An arginine at the very tip of the target chain lies where the antibody's heavy and light chains meet, held by a salt bridge from one and hydrogen bonds from the other. The target is archaeal 30S ribosomal protein S17e, and the binder is an antibody Fv. All structures and binding effects here are inferred by computation, not observed in experiments.

Target sequence: MGRIKSALIKRTSHQLLKEDNDFTDSFDYNKKLLKDTMPSKKTRNKIAGYLARLKKAETKKHEKDASPTQPKPEER

Starting Fv: VH: QVQLVESGGGVVRPGRSLRLSCAASGFNFGTNKMNWVRQAPGKGLEWVAYISMAGRSIYYRDSVKGRFTISRDDSKNTLYLQMNSLRTEDTAVYYCARESFEFTDKELLLIGMDVWGLGTTVTVSS VL: DIVMTQSPLSLSVTPGEPASISCRSSQSLVNAGGQNFLDWYLQKPGHSPQLLIYLATYRFSGVPDRFSGSGSGTEYTLKISRVEAEDVGVYYCMQSLQTPYTFGQGTKLEIK

Predicted starting complex, target first:
């Protein structure tokens, strides 16, 4: 088990947000959602924390609620 | 030990409804996207729908939109497919399948549908 | 929708000989990160599908190393270096780049 670099944590967090946007600005919620999917608790906590930071920044930028629009196909 | 078991299939006439269930065991159900995939007799595989880990993202194939509803109840470790206004072309074996990912020390791997149920048969005939 | 086209649709192979199955997509399956969202599944007679290969080239846990996947963009190949009797069934490629997820028509592999 190797060390997890900061760049890898950031890249993984962005990828997870594209796959599933159920993450929130809550570290504890994101930690629970990730639970046992990561190679270590340390890695899970770093990803959960970074996801929370991304969600907080996203919330501030998107002050307007989304307009009603037809759903688009999910794309990875 | 990881297992998905579908139920709720049967024989119905066109226009009727069925509700399929998929019971999960041996893994943390709440950390997986879930899919329904069907297979008409003698035919290939056809994706039907998926639902995200917390249920906020839901997508359907066009031919079932408005008639089918995918849902999940994580407290019961169960995936559902409500099928309304059934048509003869909905006749198939219906599989539930989980999607998985794995984080390694080098990358996030999006594994795809790594566990499938045994399927439940839906027959829609007049 | 992304159309997935497999060839051949049927393949009869002598045990111990190689087999190769092609899958072509109507558009690229590569995301912005360079990953190829192409999976291979095997459905043995009377069974549910099982995952063989994901992200075009990664072998799923427990899949024998005689199976390998390759390709990028719109063209992908599944190879079996030495076909065994247990490899009989229908092979499907599937794209998961975007919804709706779509399968190829399937390739039936039989033993001579």
């Amino acid at each position: 088990m190797g060390r997890i670099k900061s760049a890898l944590i950031k890249r993984t967090s962005h990828q997870l947000l594209k796959e599933d946007n159920d993450f929130t600005d809550s570290f504890d919620y994101n930690k629970k959602l990730l639970k046992d999917t990561m190679p270590s608790k340390k890695t899970r906590n770093k990803i959960a924390g970074y996801l929370a930071r991304l969600k907080k920044a996203e919330t501030k930028k998107h002050e307007k609620d989304a307009s009603p629009t037809q759903p688009k196909p999910e794309e990875r | 030990q990881v297992q998905l078991v579908e139920s709720g299939g049967g024989v119905v006439r066109p226009g009727r409804s069925l509700r399929l269930s998929c019971a999960a065991s041996g893994f943390n159900f709440g950390t997986n996207k879930m899919n329904w995939v069907r297979q008409a007799p003698g035919k290939g595989l056809e994706w039907v729908a998926y639902i995200s880990m917390a249920g906020r993202s839901i997508y359907y194939r066009d031919s079932v939109k408005g008639r089918f509803t995918i849902s999940r109840d994580d407290s019961k470790n169960t995936l559902y497919l409500q099928m309304n206004s059934l048509r003869t072309e909905d006749t198939a074996v219906y599989y539930c399948a989980r999607e998985s990912f794995e984080f390694t020390d080098k990358e996030l791997l999006l594994i795809g549908m790594d566990v499938w149920g045994l399927g439940t048969t839906v027959t829609v005939s007049s | 929708d992304i159309v997935m086209t497999q060839s051949p649709l049927s393949l009869s192979v002598t045990p111990g000989e190689p087999a190769s199955i092609s899958c072509r997509s109507s558009q690229s399956l590569v995301n912005a990160g360079g990953q190829n969202f192409l999976d291979w599944y095997l459905q043995k007679p009377g069974h549910s599908p099982q995952l063989l290969i994901y992200l075009a080239t990664y072998r799923f846990s427990g899949v024998p190393d005689r199976f390998s996947g390759s390709g990028s963009g719109t063209e992908y190949t599944l190879k079996i270096s030495r076909v065994e009797a247990e490899d009989v069934g229908v092979y499907y490629c599937m794209q998961s780049l975007q919804t709706p997820y779509t399968f190829g028509q399937g390739t039936k592999l039989e033993i001579k």

Numbering runs sequentially along each chain, not by an antibody scheme. Binder residues are marked heavy or light, and all others belong to the target. At the start, light CDR3 holds the tail from Glu74 to Arg76, heavy CDR2 meets the acidic loop around Asp22, and heavy CDR3 covers a largely nonpolar patch. The template is the best design so far.

## Variant 1: heavy A54W

Heavy Ala54 rests against Asp22 and hydrogen-bonds to it through the backbone. Tryptophan here is predicted to destabilize the complex. No reliable binding geometry emerges, so crowding by the bulky indole is only a guess.

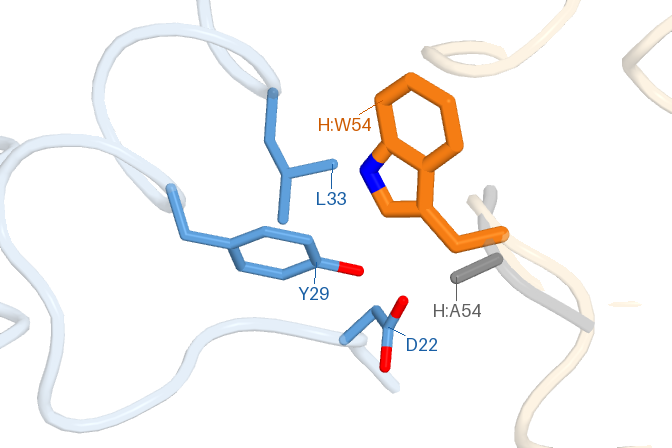
Heavy A54W near Asp22, Tyr29 and Leu33, with the old side chain gray, the new one orange and target residues blue. The close-ups each come from a single predicted structure, whose polar contacts are dashed; the text goes by what most predictions agree on, which may be fewer bonds.

## Variant 2: heavy F103Y

Heavy Phe103 sits among Leu8, Thr12, Met38, Pro39, Thr43 and Ile47. With tyrosine, computed binding is about level, and the template stays. The new ring touches the same residues, suggesting that the hydroxyl is tolerated but adds little.

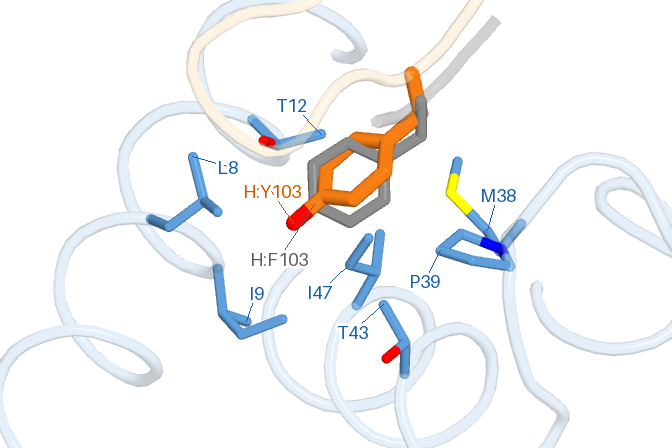
Heavy F103Y among Leu8, Thr12, Met38, Pro39 and Ile47.

## Variant 3: heavy N28R

Heavy Asn28, in CDR1, only grazes Lys35 and Asp36. The predicted effect of arginine is neutral, and it is not kept. The modelled arrangement is uncertain, so no pairing with Asp36 can be claimed.

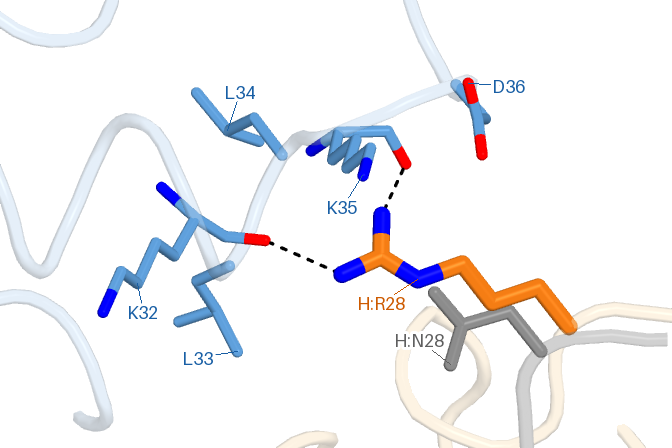
Heavy N28R beside the target stretch from Lys32 to Asp36.

## Variant 4: heavy S52N

Heavy Ser52 touches Asp20 and hydrogen-bonds to Asp22. Asparagine is expected to reduce affinity. Its contacts cannot be assigned with confidence, though a larger side chain may fit poorly so close to the loop.

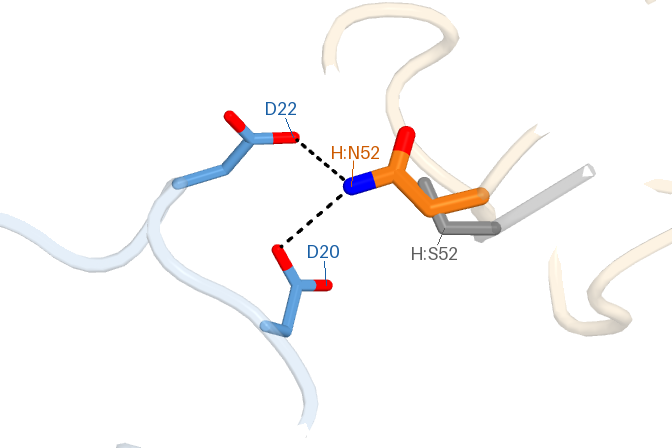
Heavy S52N with Asp20 and Asp22.

## Variant 5: light F37L

Light Phe37, in CDR1, lies against Arg76. The predicted effect of leucine is positive, and this variant becomes the template. Leucine still touches Arg76, while light Tyr101 loses its hydrogen bond to that residue. A smaller side chain may accommodate the arginine more easily, but the contacts do not explain the gain.

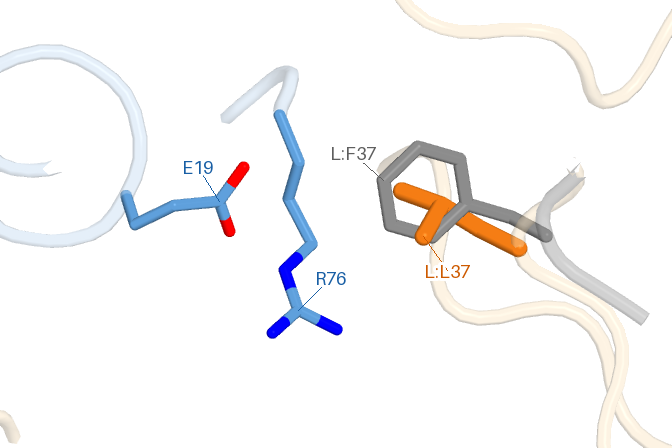
Light F37L with Glu19 and Arg76.

## Variant 6: light Q98K

Light Gln98 rests on Glu75 in the tail. With lysine, computed binding goes up sharply, and the mutation is carried forward. Lysine keeps the contact and adds a salt bridge to Glu75. The charge pair probably outweighs the loss of a hydrogen bond from light Thr99 to the Glu74 backbone.

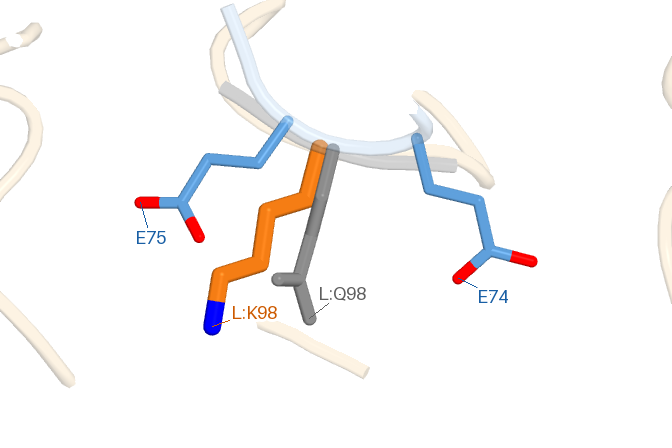
Light Q98K with Glu74 and Glu75.

## Variant 7: light L97D

In this template, light Leu97 touches Glu75 and shares a backbone hydrogen bond with Arg76. Aspartate is predicted to destabilize the complex. The backbone bond survives, but the Glu75 contact goes, and new bonds to Glu74 from heavy Lys33, heavy Tyr50 and light Thr99 do not compensate. A carboxylate is probably a poor neighbor for the tail's glutamates.

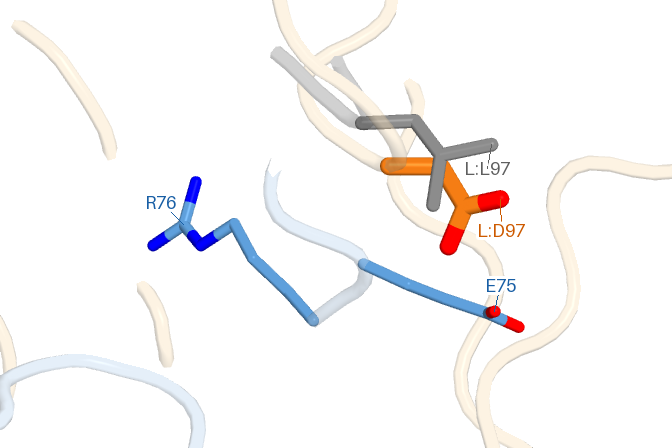
Light L97D with Glu75 and Arg76.

## Variant 8: light G33Y

Light Gly33, in CDR1, has no lasting contact with the target. Tyrosine is expected to enhance affinity and joins the template. It reaches Gln15 on a target helix, plausibly covering surface that glycine leaves open. Other changes may contribute: heavy Lys33 trades a hydrogen bond to the Glu19 backbone for a salt bridge with Asp20.

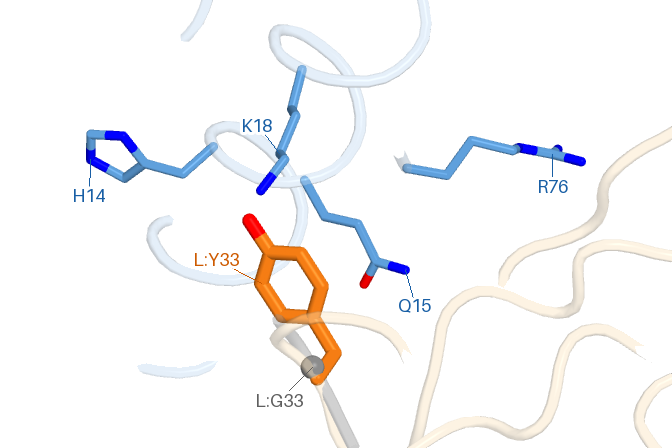
Light G33Y near His14, Gln15, Lys18 and Arg76.

## Variant 9: heavy F103I

Heavy Phe103 occupies its nonpolar patch and now also shares a backbone hydrogen bond with Thr37. The predicted effect of isoleucine is strongly negative. It keeps that bond and touches Thr12, Met38 and Ile47, but loses Leu8, Pro39 and Thr43. Its short, beta-branched shape probably fits badly, however hydrophobic it is.

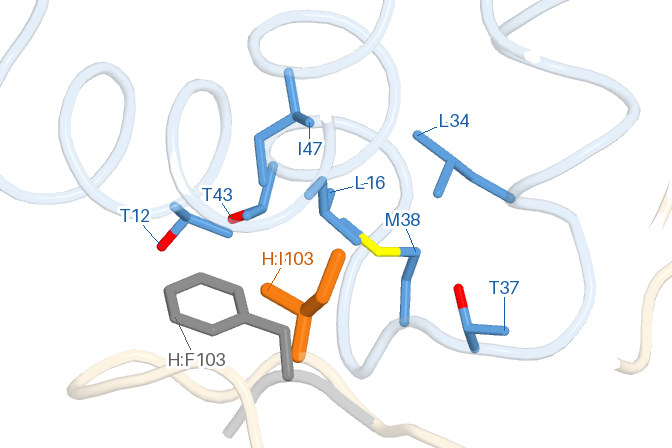
Heavy F103I among Thr12, Thr37, Met38, Thr43 and Ile47.

## Variant 10: light Y33T

Light Tyr33 leans on Gln15. Computed binding goes down when threonine replaces it. Gln15 remains in contact, but the bridge from heavy Lys33 to Asp20 disappears, as does the contact of heavy Met53 with Phe23. Threonine may offer the helix too little surface to stand in for a ring.

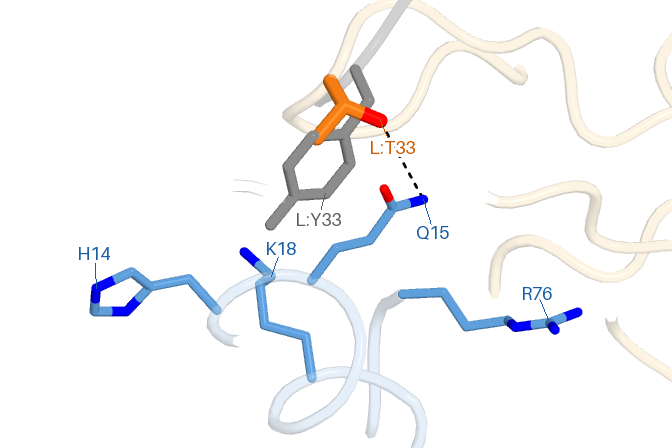
Light Y33T near His14, Gln15 and Lys18.

## Variant 11: heavy E102L

Heavy Glu102, in CDR3, makes only glancing contact with Thr37. Leucine leaves expected affinity essentially unchanged and is not adopted. It settles against Thr37, but this peripheral contact seems to count for little.

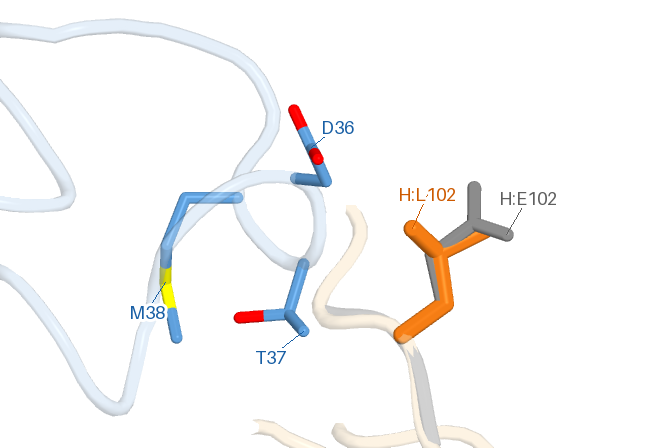
Heavy E102L with Asp36, Thr37 and Met38.

## Variant 12: light L97D

This mutation recurs on the template carrying light Tyr33, where light Leu97 still meets Glu75 and the Arg76 backbone. The predicted effect is negative. Aspartate again keeps the backbone bond and loses Glu75. The changes elsewhere differ from those in variant 7, which points to a local cause such as lost packing or charge repulsion.

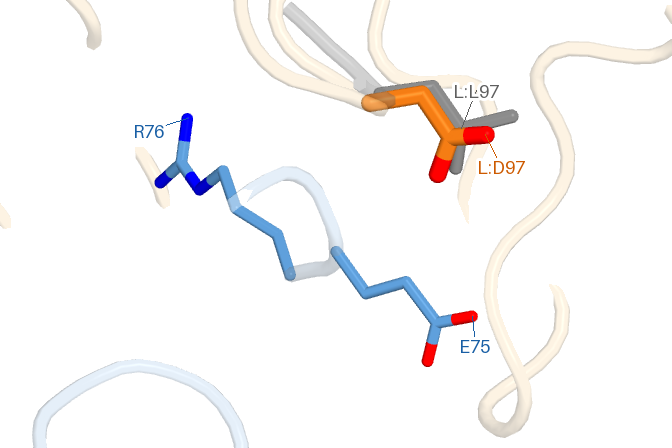
Light L97D beside Glu75 and Arg76.

## Variant 13: heavy S52H

Heavy Ser52 sits against Asp20 and bonds to Asp22. Histidine is predicted to destabilize the complex severely. It hydrogen-bonds to Asp20 and Glu74, but the Asp22 bonds from this position and the heavy Met53 backbone vanish. Heavy Lys33 also loses its salt bridges to Glu19 and Asp20. As with asparagine, extra bulk probably disturbs a closely fitted polar network.

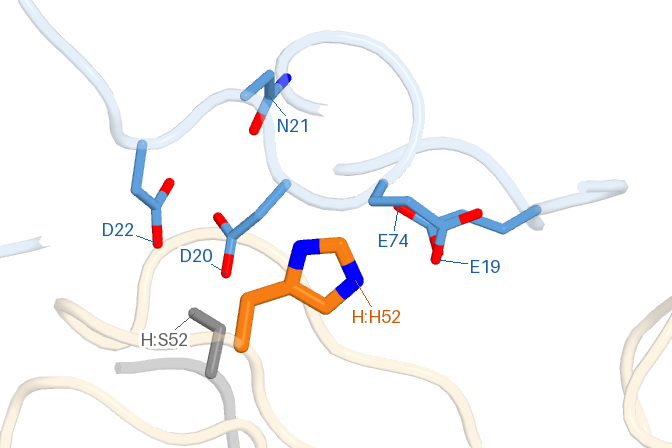
Heavy S52H with Glu19, Asp20, Asn21, Asp22 and Glu74.

## Variant 14: heavy F103Q

Glutamine replaces heavy Phe103, whose ring spans the patch around Leu8, Pro39 and Ile47. Computed binding holds roughly steady, and phenylalanine stays. Glutamine retains Thr12, Met38, Pro39 and the Thr37 backbone bond, and adds a hydrogen bond to Thr12. That bond may offset the lost packing, an option isoleucine lacks.

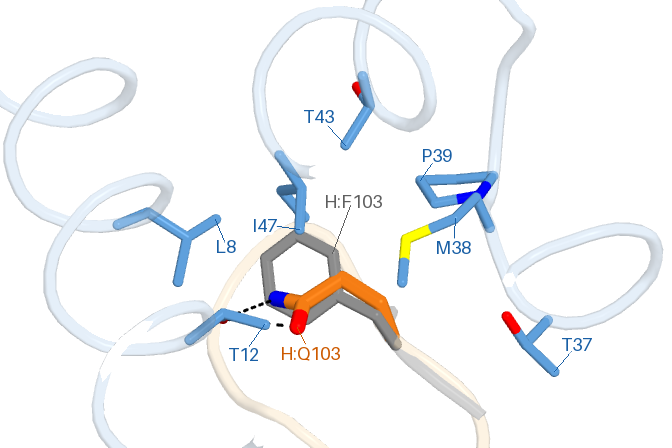
Heavy F103Q among Leu8, Thr12, Thr37, Met38 and Pro39.

## Variant 15: light Y33R

Light Tyr33 covers Gln15. Arginine in its place is expected to reduce affinity. It touches both Gln15 and Arg11, bringing positive charges together, and light Lys98 loses its bridge to Glu75. Either change could account for the decline.

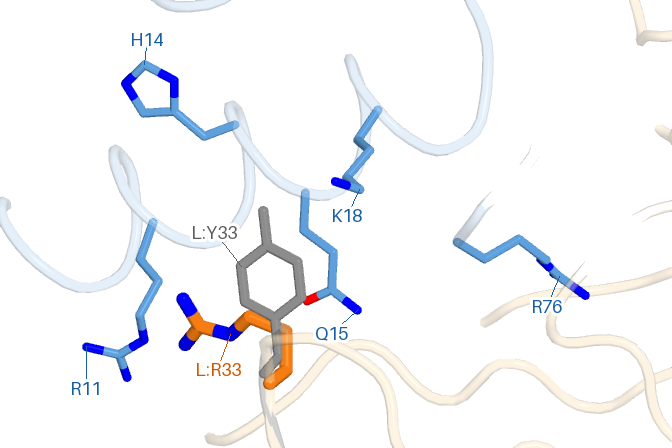
Light Y33R near Arg11, His14, Gln15 and Lys18.

## Variant 16: heavy L110Y

Heavy Leu110, in CDR3, lies against Glu19. With tyrosine, computed binding goes down. The new side chain hydrogen-bonds to Gln15 and Glu19 and reaches Arg76. However, heavy Met53 leaves Phe23, heavy Phe101 leaves Leu34, and light Ser96 loses its backbone bond to Arg76. Making room for the ring seems to cost more than its bonds return.

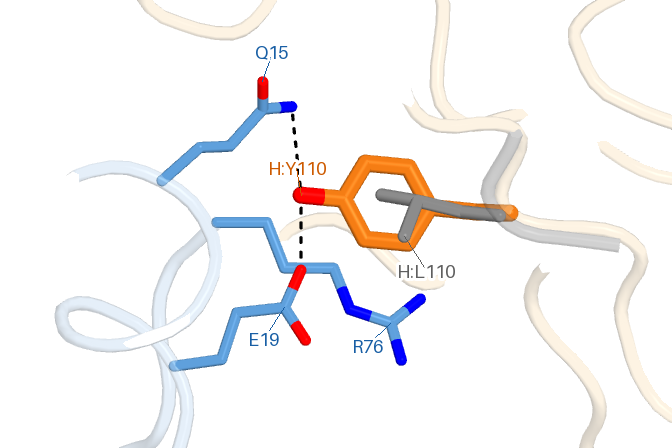
Heavy L110Y with Gln15, Glu19 and Arg76.

## Variant 17: light N31L

Light Asn31, in CDR1, borders Arg76. Leucine is expected to reduce affinity greatly. It touches Lys18 instead, and the binder shifts on the target. Heavy Lys33 loses its Glu19 bridge and ends up near the like-charged Lys18. The small polar asparagine may help keep the interface in register.

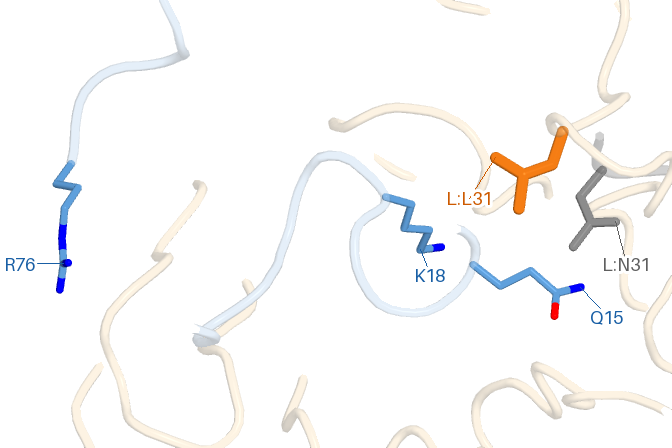
Light N31L with Gln15, Lys18 and Arg76.

## The resulting design

The best design is variant 8, which carries light F37L, Q98K and G33Y. Its predicted binding is far better than that of the start, and its interface is modelled with confidence.

Final Fv: VH: QVQLVESGGGVVRPGRSLRLSCAASGFNFGTNKMNWVRQAPGKGLEWVAYISMAGRSIYYRDSVKGRFTISRDDSKNTLYLQMNSLRTEDTAVYYCARESFEFTDKELLLIGMDVWGLGTTVTVSS VL: DIVMTQSPLSLSVTPGEPASISCRSSQSLVNAYGQNLLDWYLQKPGHSPQLLIYLATYRFSGVPDRFSGSGSGTEYTLKISRVEAEDVGVYYCMQSLKTPYTFGQGTKLEIK

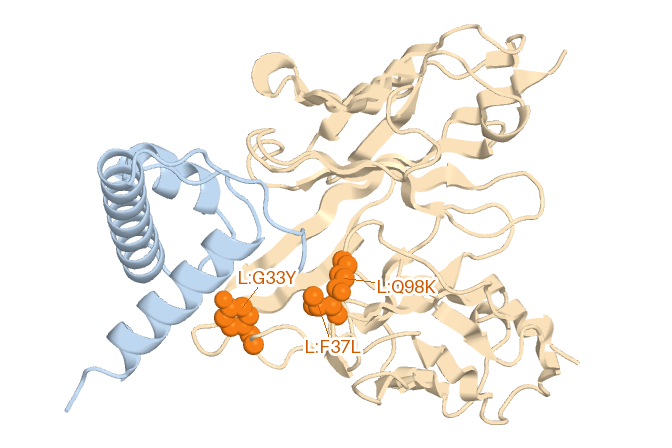
The whole final complex, with the target pale blue, the binder pale orange and side chains that differ from the start as orange spheres.

## What the predictions favor

At the tail, the predictions favor a positive side chain at light 98 to pair with Glu75, the source of the largest computed gain. They prefer leucine to aspartate at light 97. Arg76 is best surrounded by light Leu37 and the polar light Asn31, with a salt bridge from heavy Glu99 and hydrogen bonds from light Ser96.

The acidic stretch from Glu19 to Asp22 pairs with heavy Lys33 and favors small residues at heavy 52 and 54. On the helix, tyrosine at light 33 suits Gln15, and leucine at heavy 110 suits Glu19. The nonpolar patch accepts phenylalanine or tyrosine at heavy 103, or a glutamine that bonds to Thr12.

The predictions disfavor added bulk at heavy 52, 54 and 110, isoleucine at heavy 103, leucine at light 31, and like charges beside Glu75 or Arg11. New hydrogen bonds appear to be a poor trade when they displace established contacts nearby.